Engineer: The target is an SgcJ/EcaC family oxidoreductase from Nocardioides: MVVLGLVAAALLAWAARGDDASAKPSSQPVVLSGDDATAAVDAAAKAAETIVAVSWQDYDQEVDEAAALMTQDFATKYRATAADIKDAFVADKTVVQARVVAQGVTHATRTEVQALVFLNQYISKDGGDTTYTPYRALVTVIHTQDGWVVSNLDTK

The starting minibinder is: MSKDDKLYDKIYDAVKEVFGFIEENLSDQIADIATIILKSYGIIKSSDIKELKPEKISDNEVRIYIIDINGNKYYFIFKGKNFSLEKA

Predicted starting complex, target first:
């Protein structure tokens, strides 16, 4: 029974299709430890949990809730991926839960923060056994008038 | 982890010295995170580090003092679930 393949494949395909951002070189060695960096990392981690956690029962609503945390460009790519996997996700009665276990800044400016987020993914299908997948994401958030918004999520 | 990832091994061994055998999962997590962060700052291999000194600050906080081969000085901090790299 292939429990992890659809969700993991969807996240990998998402990263491959939409990720032109590269890891930053050592051009900014200064680590932000102020309130602004903490707020951005918290927003990135909470957004990552929301984006990754999806239930077949509320699939469209949860896709809408996740997309609302994103820039328009990223949301468009996310919705395309969500549409591609929906039929299989719903047919398998898939539930994905996510919990952030570690978070921190990899790169920051005043308006853009890249956070490294370690999260555990818990997947069940049709009420069956829960499968556990540890997972790393680089989450890019940009500062907008609506707060910190996700512009990219790349799996590592 | 890879046997060829000498940076990870260097950090893991240092952190494990501070935490001992009981905290092997935590030492692995810290080493994995620190390796990723240091690589994003251009510290790619164990030979890029001149000095590496872990210190247990409390039961939920570790600090690793790092001097790279260019003389730049950093603190890697892991506290609760939050980590950071700060210029020393």
């Amino acid at each position: 029974m292939v429990v992890l393949g659809l969700v993991a494949a969807a996240l990998l395909a998402w990263a491959a299709r939409g990720d032109d951002a590269s890891a930053k070189p050592s051009s900014q060695p200064v680590v932000l430890s102020g309130d602004d960096a903490t707020a951005a990392v918290d927003a990135a981690a909470k957004a990552a949990e929301t984006i990754v956690a999806v239930s077949w029962q509320d699939y469209d609503q949860e896709v809408d809730e996740a997309a609302a945390l994103m820039t328009q460009d990223f949301a468009t790519k996310y919705r395309a991926t969500a549409a591609d996997i929906k039929d299989a996700f719903v047919a398998d009665k898939t539930v994905v839960q996510a919990r952030v276990v570690a978070q921190g800044v990899t790169h920051a400016t005043r308006t853009e923060v890249q956070a490294l987020v370690f999260l555990n993914q818990y997947i069940s299908k049709d009420g069956g056994d829960t499968t556990y997948t540890p997972y790393r994401a680089l989450v890019t958030v940009i500062h907008t008038q609506d707060g910190w918004v996700v512009s990219n999520l790349d799996t590592k | 982890m890879s046997k060829d990832d000498k940076l990870y091994d260097k950090i893991y061994d240092a952190v494990k010295e501070v935490f001992g055998f009981i905290e092997e999962n935590l030492s692995d997590q810290i080493a994995d995170i620190a390796t990723i962060i240091l690589k994003s700052y251009g510290i790619i291999k164990s030979s890029d580090i001149k000095e590496l000194k872990p210190e247990k600050i409390s039961d939920n906080e570790v600090r690793i003092y790092i001097i790279d081969i260019n003389g730049n000085k950093y603190y890697f901090i892991f506290k609760g679930k939050n980590f950071s790299l700060e210029k020393a």

Analyst: Every structure here, and every gain, loss or neutral effect, is a computational estimate rather than a measurement.

Engineer: Binder I33, in helix 2, rests against target F118. Is I33Y a gain-of-affinity substitution?

Analyst: Yes, predicted affinity improves, and this variant becomes the reference. The tyrosine lies across target G104, V105, T106 and L116 and hydrogen-bonds to the V105 backbone. Glycine has no side chain, which probably leaves room for the ring while the hydroxyl anchors it.

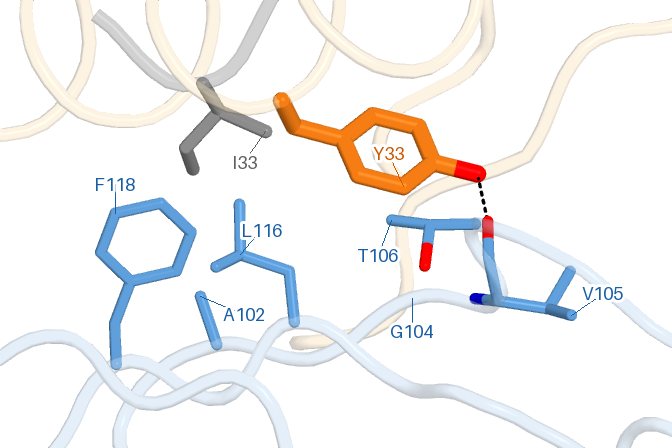
Binder I33Y near target G104, V105, T106, L116 and F118, with the old side chain gray, the new one orange and the target blue. Throughout, dashed lines are the polar contacts of just the one model drawn; the text goes by what most predictions agree on, which may be fewer bonds.

Engineer: I only have budget for improvements. Does Q29W with Y33I qualify? In the binder, Q29 meets target F118 and Y33 holds the V105 backbone.

Analyst: It doesn't; predicted binding goes down. The binder shifts, with W29 on target A102 and I33 back on F118. Losing the tyrosine's anchor may be responsible, but the substitutions aren't separated.

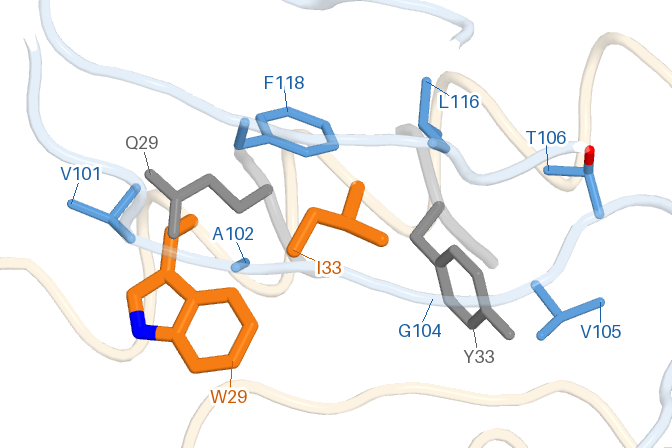
Binder Q29W and Y33I near target A102, V105 and F118.

Engineer: Does Y33W with S40L sacrifice binding strength? Binder Y33 covers the strand around target V105, while S40 only grazes target P29.

Analyst: Yes, predicted strength is sacrificed. In a shifted pose, W33 meets target A102 and F118, and L40 reaches L138. The larger ring makes no bond to V105, suggesting that aromatic bulk can't replace tyrosine's geometry.

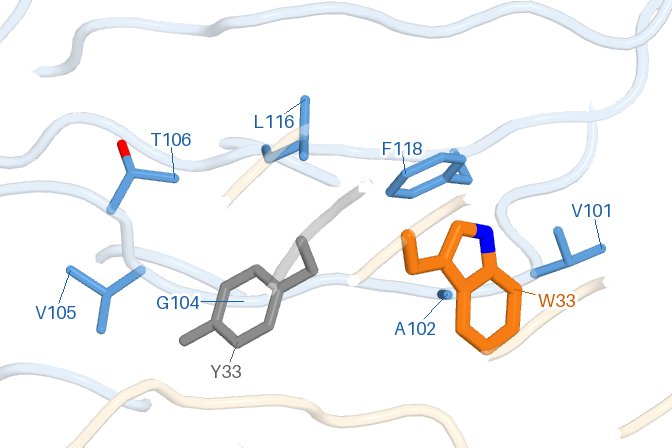
Binder Y33W near target A102, V105 and F118.

Engineer: Binder Y33 bonds to target V105, and N82, in strand 4, to target Q103. True or false: Y33Q with N82R strengthens binding.

Analyst: False; modelled binding gets weaker. The binder moves, Q33 settles on target F118, and R82 forms a salt bridge with target D42. That charge pair apparently doesn't compensate for the lost ring and hydrogen bonds.

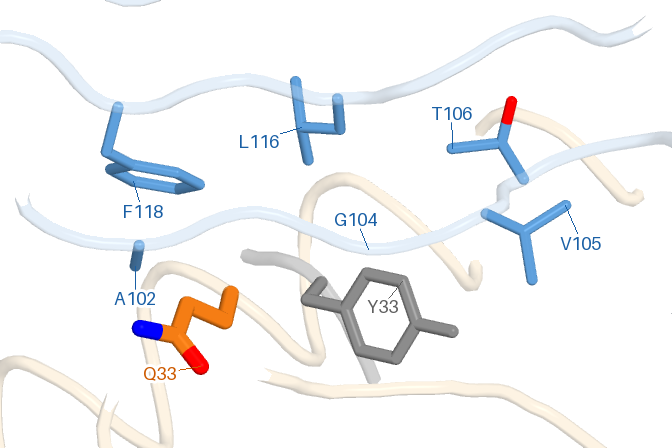
Binder Y33Q near target V105, L116 and F118.

Engineer: Binder I36 contacts target T106 and L116, and F78, in strand 3, brushes A102. True or false: with I36A and F78I, the binder no longer matches the reference.

Analyst: True, it is predicted to bind far less well, and no reliable complex emerges. Alanine may leave a gap, or replacing F78 may disturb the binder's fold.

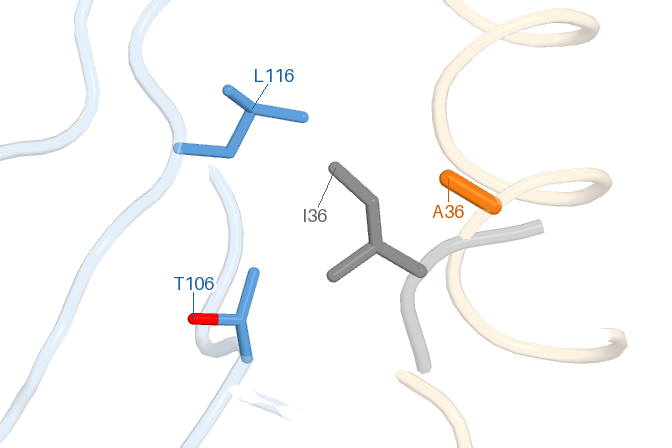
Binder I36A near target T106 and L116.

Engineer: Is I36Q with F83M a gain? Binder I36 leans on target T106 and L116. F83, in strand 4, contacts A102, Q103 and F118, with a backbone hydrogen bond to Q103.

Analyst: No, predicted affinity is about unchanged, so the reference stays. Q36 only skims the target, while M83 keeps those contacts and the backbone bond. Methionine seems a workable hydrophobic stand-in, and tight packing at 36 may be dispensable.

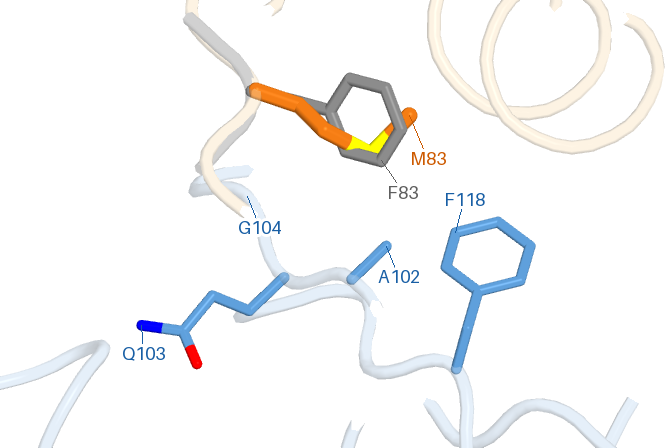
Binder F83M near target A102, Q103 and F118.

Engineer: Does Y33F with K81E earn a place in my budget? Binder Y33 bonds to target V105; K81, in a loop, touches V101 and pairs with the Q103 backbone.

Analyst: It doesn't; predicted binding drops sharply, with no dependable pose. Phenylalanine lacks the anchoring hydroxyl, but the charge reversal at 81 could also matter.

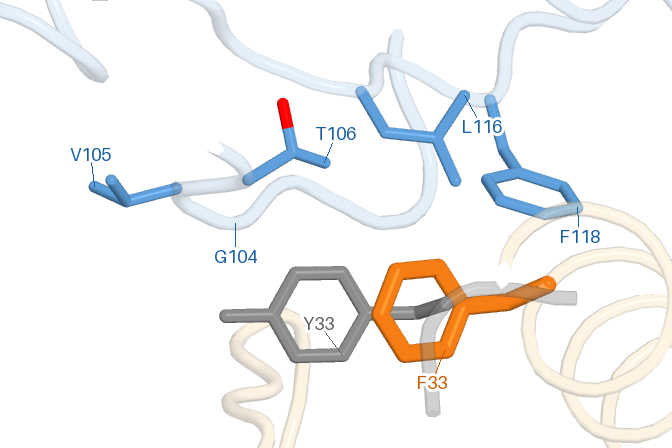
Binder Y33F near target G104, V105 and T106.

Engineer: Does Q29W with K73E sacrifice strength? Binder Q29 lies against target F118, and K73, in strand 3, has no lasting target contact.

Analyst: No, predicted strength improves, making this the reference. W29 spans target V101 and F118, though binder Y33 slips off T106. The broad ring plausibly buries more hydrophobic surface. E73 stays out of contact, but an indirect contribution remains possible.

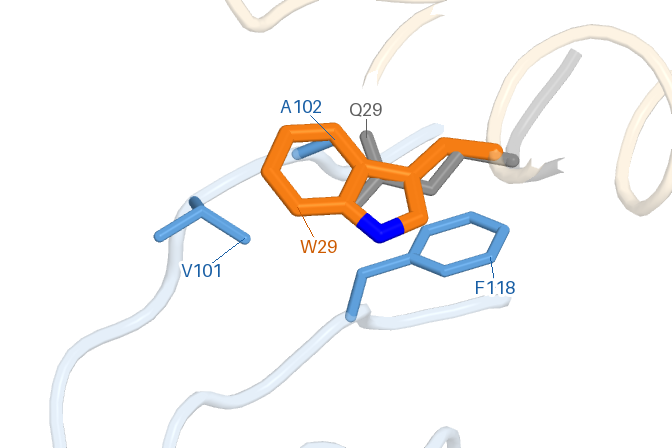
Binder Q29W near target V101, A102 and F118.

Engineer: True or false: Y33I with I36L strengthens binding. Binder Y33 covers target G104, V105 and L116, and I36 touches T106 and L116.

Analyst: False; computed binding gets much weaker. The pose shifts, leaving I33 on target F118 and L36 on L116, while binder I37 loses T106. The missing tyrosine is again the likely cause.

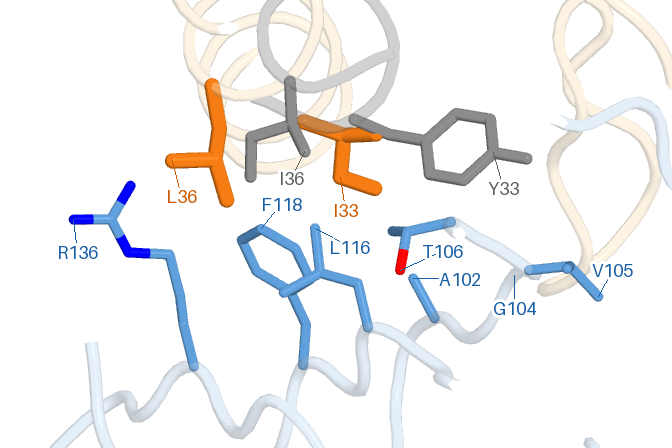
Binder Y33I and I36L near target T106, L116 and F118.

Engineer: Binder Y41 rests on target P29, and F83 on A102 and F118. True or false: with Y41L and F83T, binding falls below the reference.

Analyst: True, and the predicted fall is large, with no trustworthy placement. Threonine may be too short and polar to fill the space methionine could, although Y41L may share the blame.

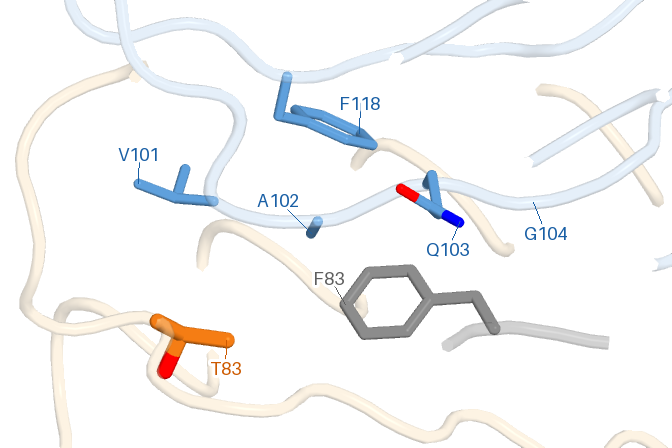
Binder F83T, laid onto the reference pose, near target A102, Q103 and F118.

Engineer: Does N25F with W29T gain affinity? In helix 2, binder N25 lightly touches target Y132, and W29 covers V101 and F118.

Analyst: No, it greatly reduces predicted affinity, and the complex becomes uncertain. Threonine probably covers little of that hydrophobic patch and suits helices poorly. The effect of N25F can't be separated.

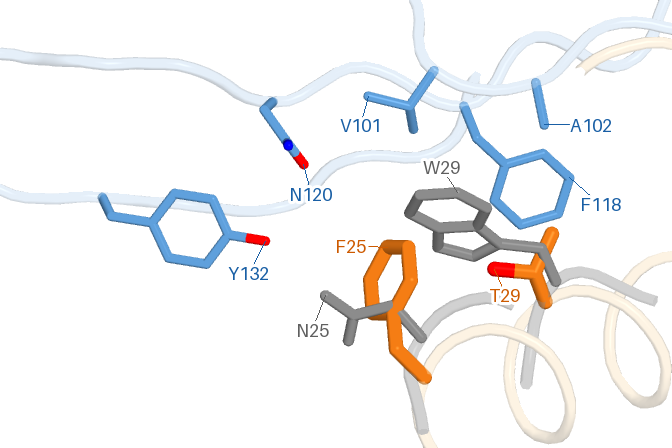
Binder N25F and W29T near target V101, F118 and Y132.

Engineer: Does Y33I alone qualify for my budget? Binder Y33 still sits over target G104 and bonds to V105.

Analyst: It doesn't; predicted binding goes far down. I33 touches target F118 and makes no V105 bond. Binder W29 trades target V101 for A102, and I37 loses T106. This isolates the tyrosine's value and suggests it also positions its neighbours.

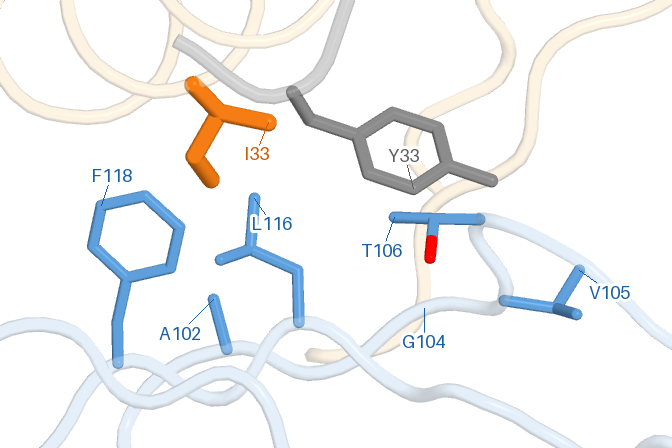
Binder Y33I near target G104, V105 and F118.

Engineer: Does I36V with I37V sacrifice strength? Both binder isoleucines contact target T106, and I36 also reaches L116.

Analyst: No, predicted strength improves, and this is the new reference. Both valines touch target T106, V36 gives up L116, and binder Y33 regains T106. Slightly smaller side chains may let the helix seat better.

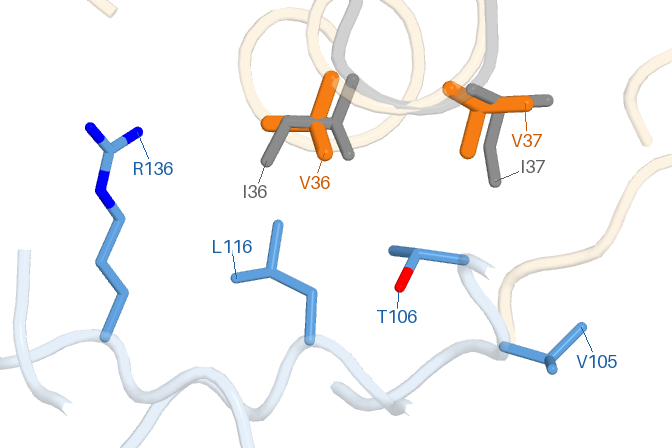
Binder I36V and I37V near target T106 and L116.

Engineer: Binder F19, in helix 1, has no persistent target contact. D32 touches target F118 and forms a salt bridge with R136. True or false: F19L with D32I strengthens binding.

Analyst: True, modelled binding improves, so both carry forward. I32 nestles against target F118 and R136, while L19 stays out of contact. Hydrophobic packing may be worth more here than the salt bridge, though F19L could help indirectly.

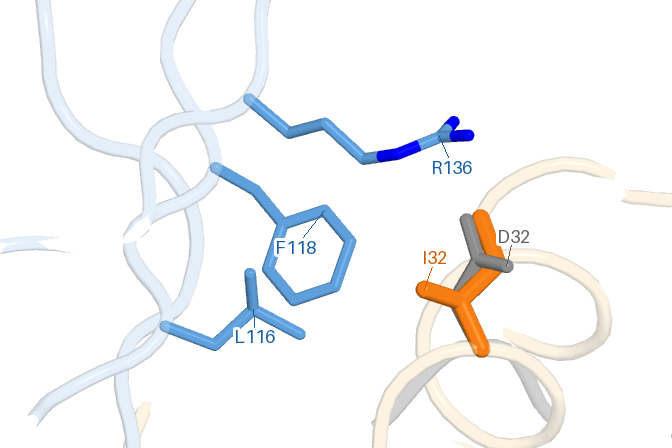
Binder D32I near target L116, F118 and R136.

Engineer: Binder K10, in helix 1, makes no regular target contact, while Y33 now reaches from target G104 to F118. True or false: with K10L and Y33I, the binder falls short of the reference.

Analyst: True, it is predicted to bind far less well. L10 stays off the target, and I33 moves to target A102 and F118. As the pose shifts, binder I32 loses F118 and R136, and V36 loses T106. The surrounding packing apparently still depends on the tyrosine.

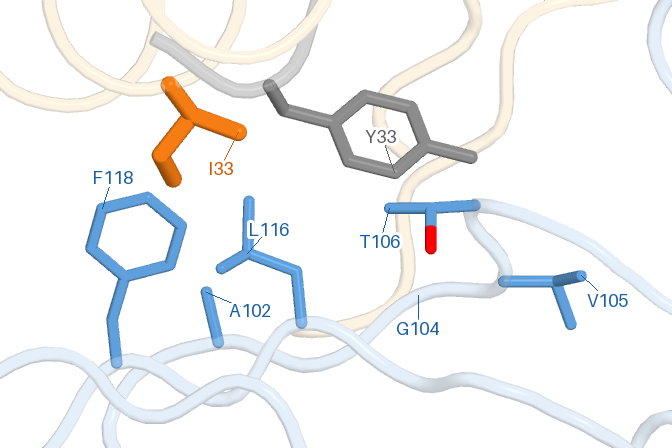
Binder Y33I near target A102, V105 and F118.

Engineer: Which design is best overall?

Analyst: The one carrying F19L, Q29W, D32I, I33Y, I36V, I37V and K73E, predicted to bind far better than the start: MSKDDKLYDKIYDAVKEVLGFIEENLSDWIAIYATVVLKSYGIIKSSDIKELKPEKISDNEVRIYIIDINGNEYYFIFKGKNFSLEKA

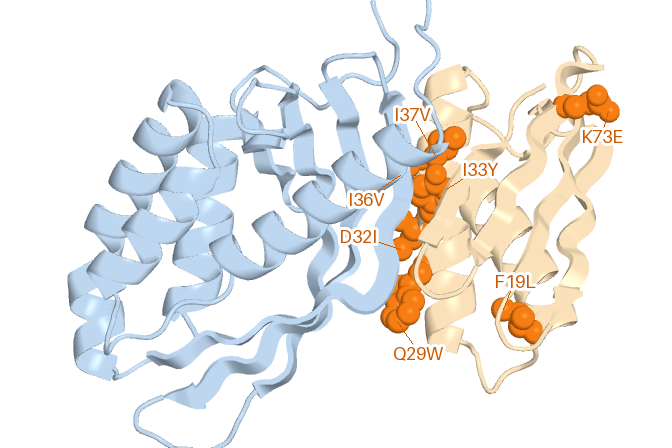
The whole final complex, with the target pale blue, the binder pale orange and side chains that differ from the start as orange spheres.

Engineer: What does this target want from a binder?

Analyst: Above all, the predictions favor tyrosine at binder position 33, lying over target G104 and bonding to the V105 backbone. Evidence elsewhere comes from paired substitutions. It favors tryptophan at 29 against target V101 and F118, isoleucine at 32 against F118 and R136, and valines at 36 and 37 against T106. Binder K81, N82 and F83 hydrogen-bond to target Q103, and position 83 suits a sizeable hydrophobic side chain, phenylalanine or methionine.

The predictions argue against replacing binder Y33, even with another aromatic. Less certainly, they disfavor threonine at 29 or 83, alanine at 36, and giving up these contacts for a new salt bridge.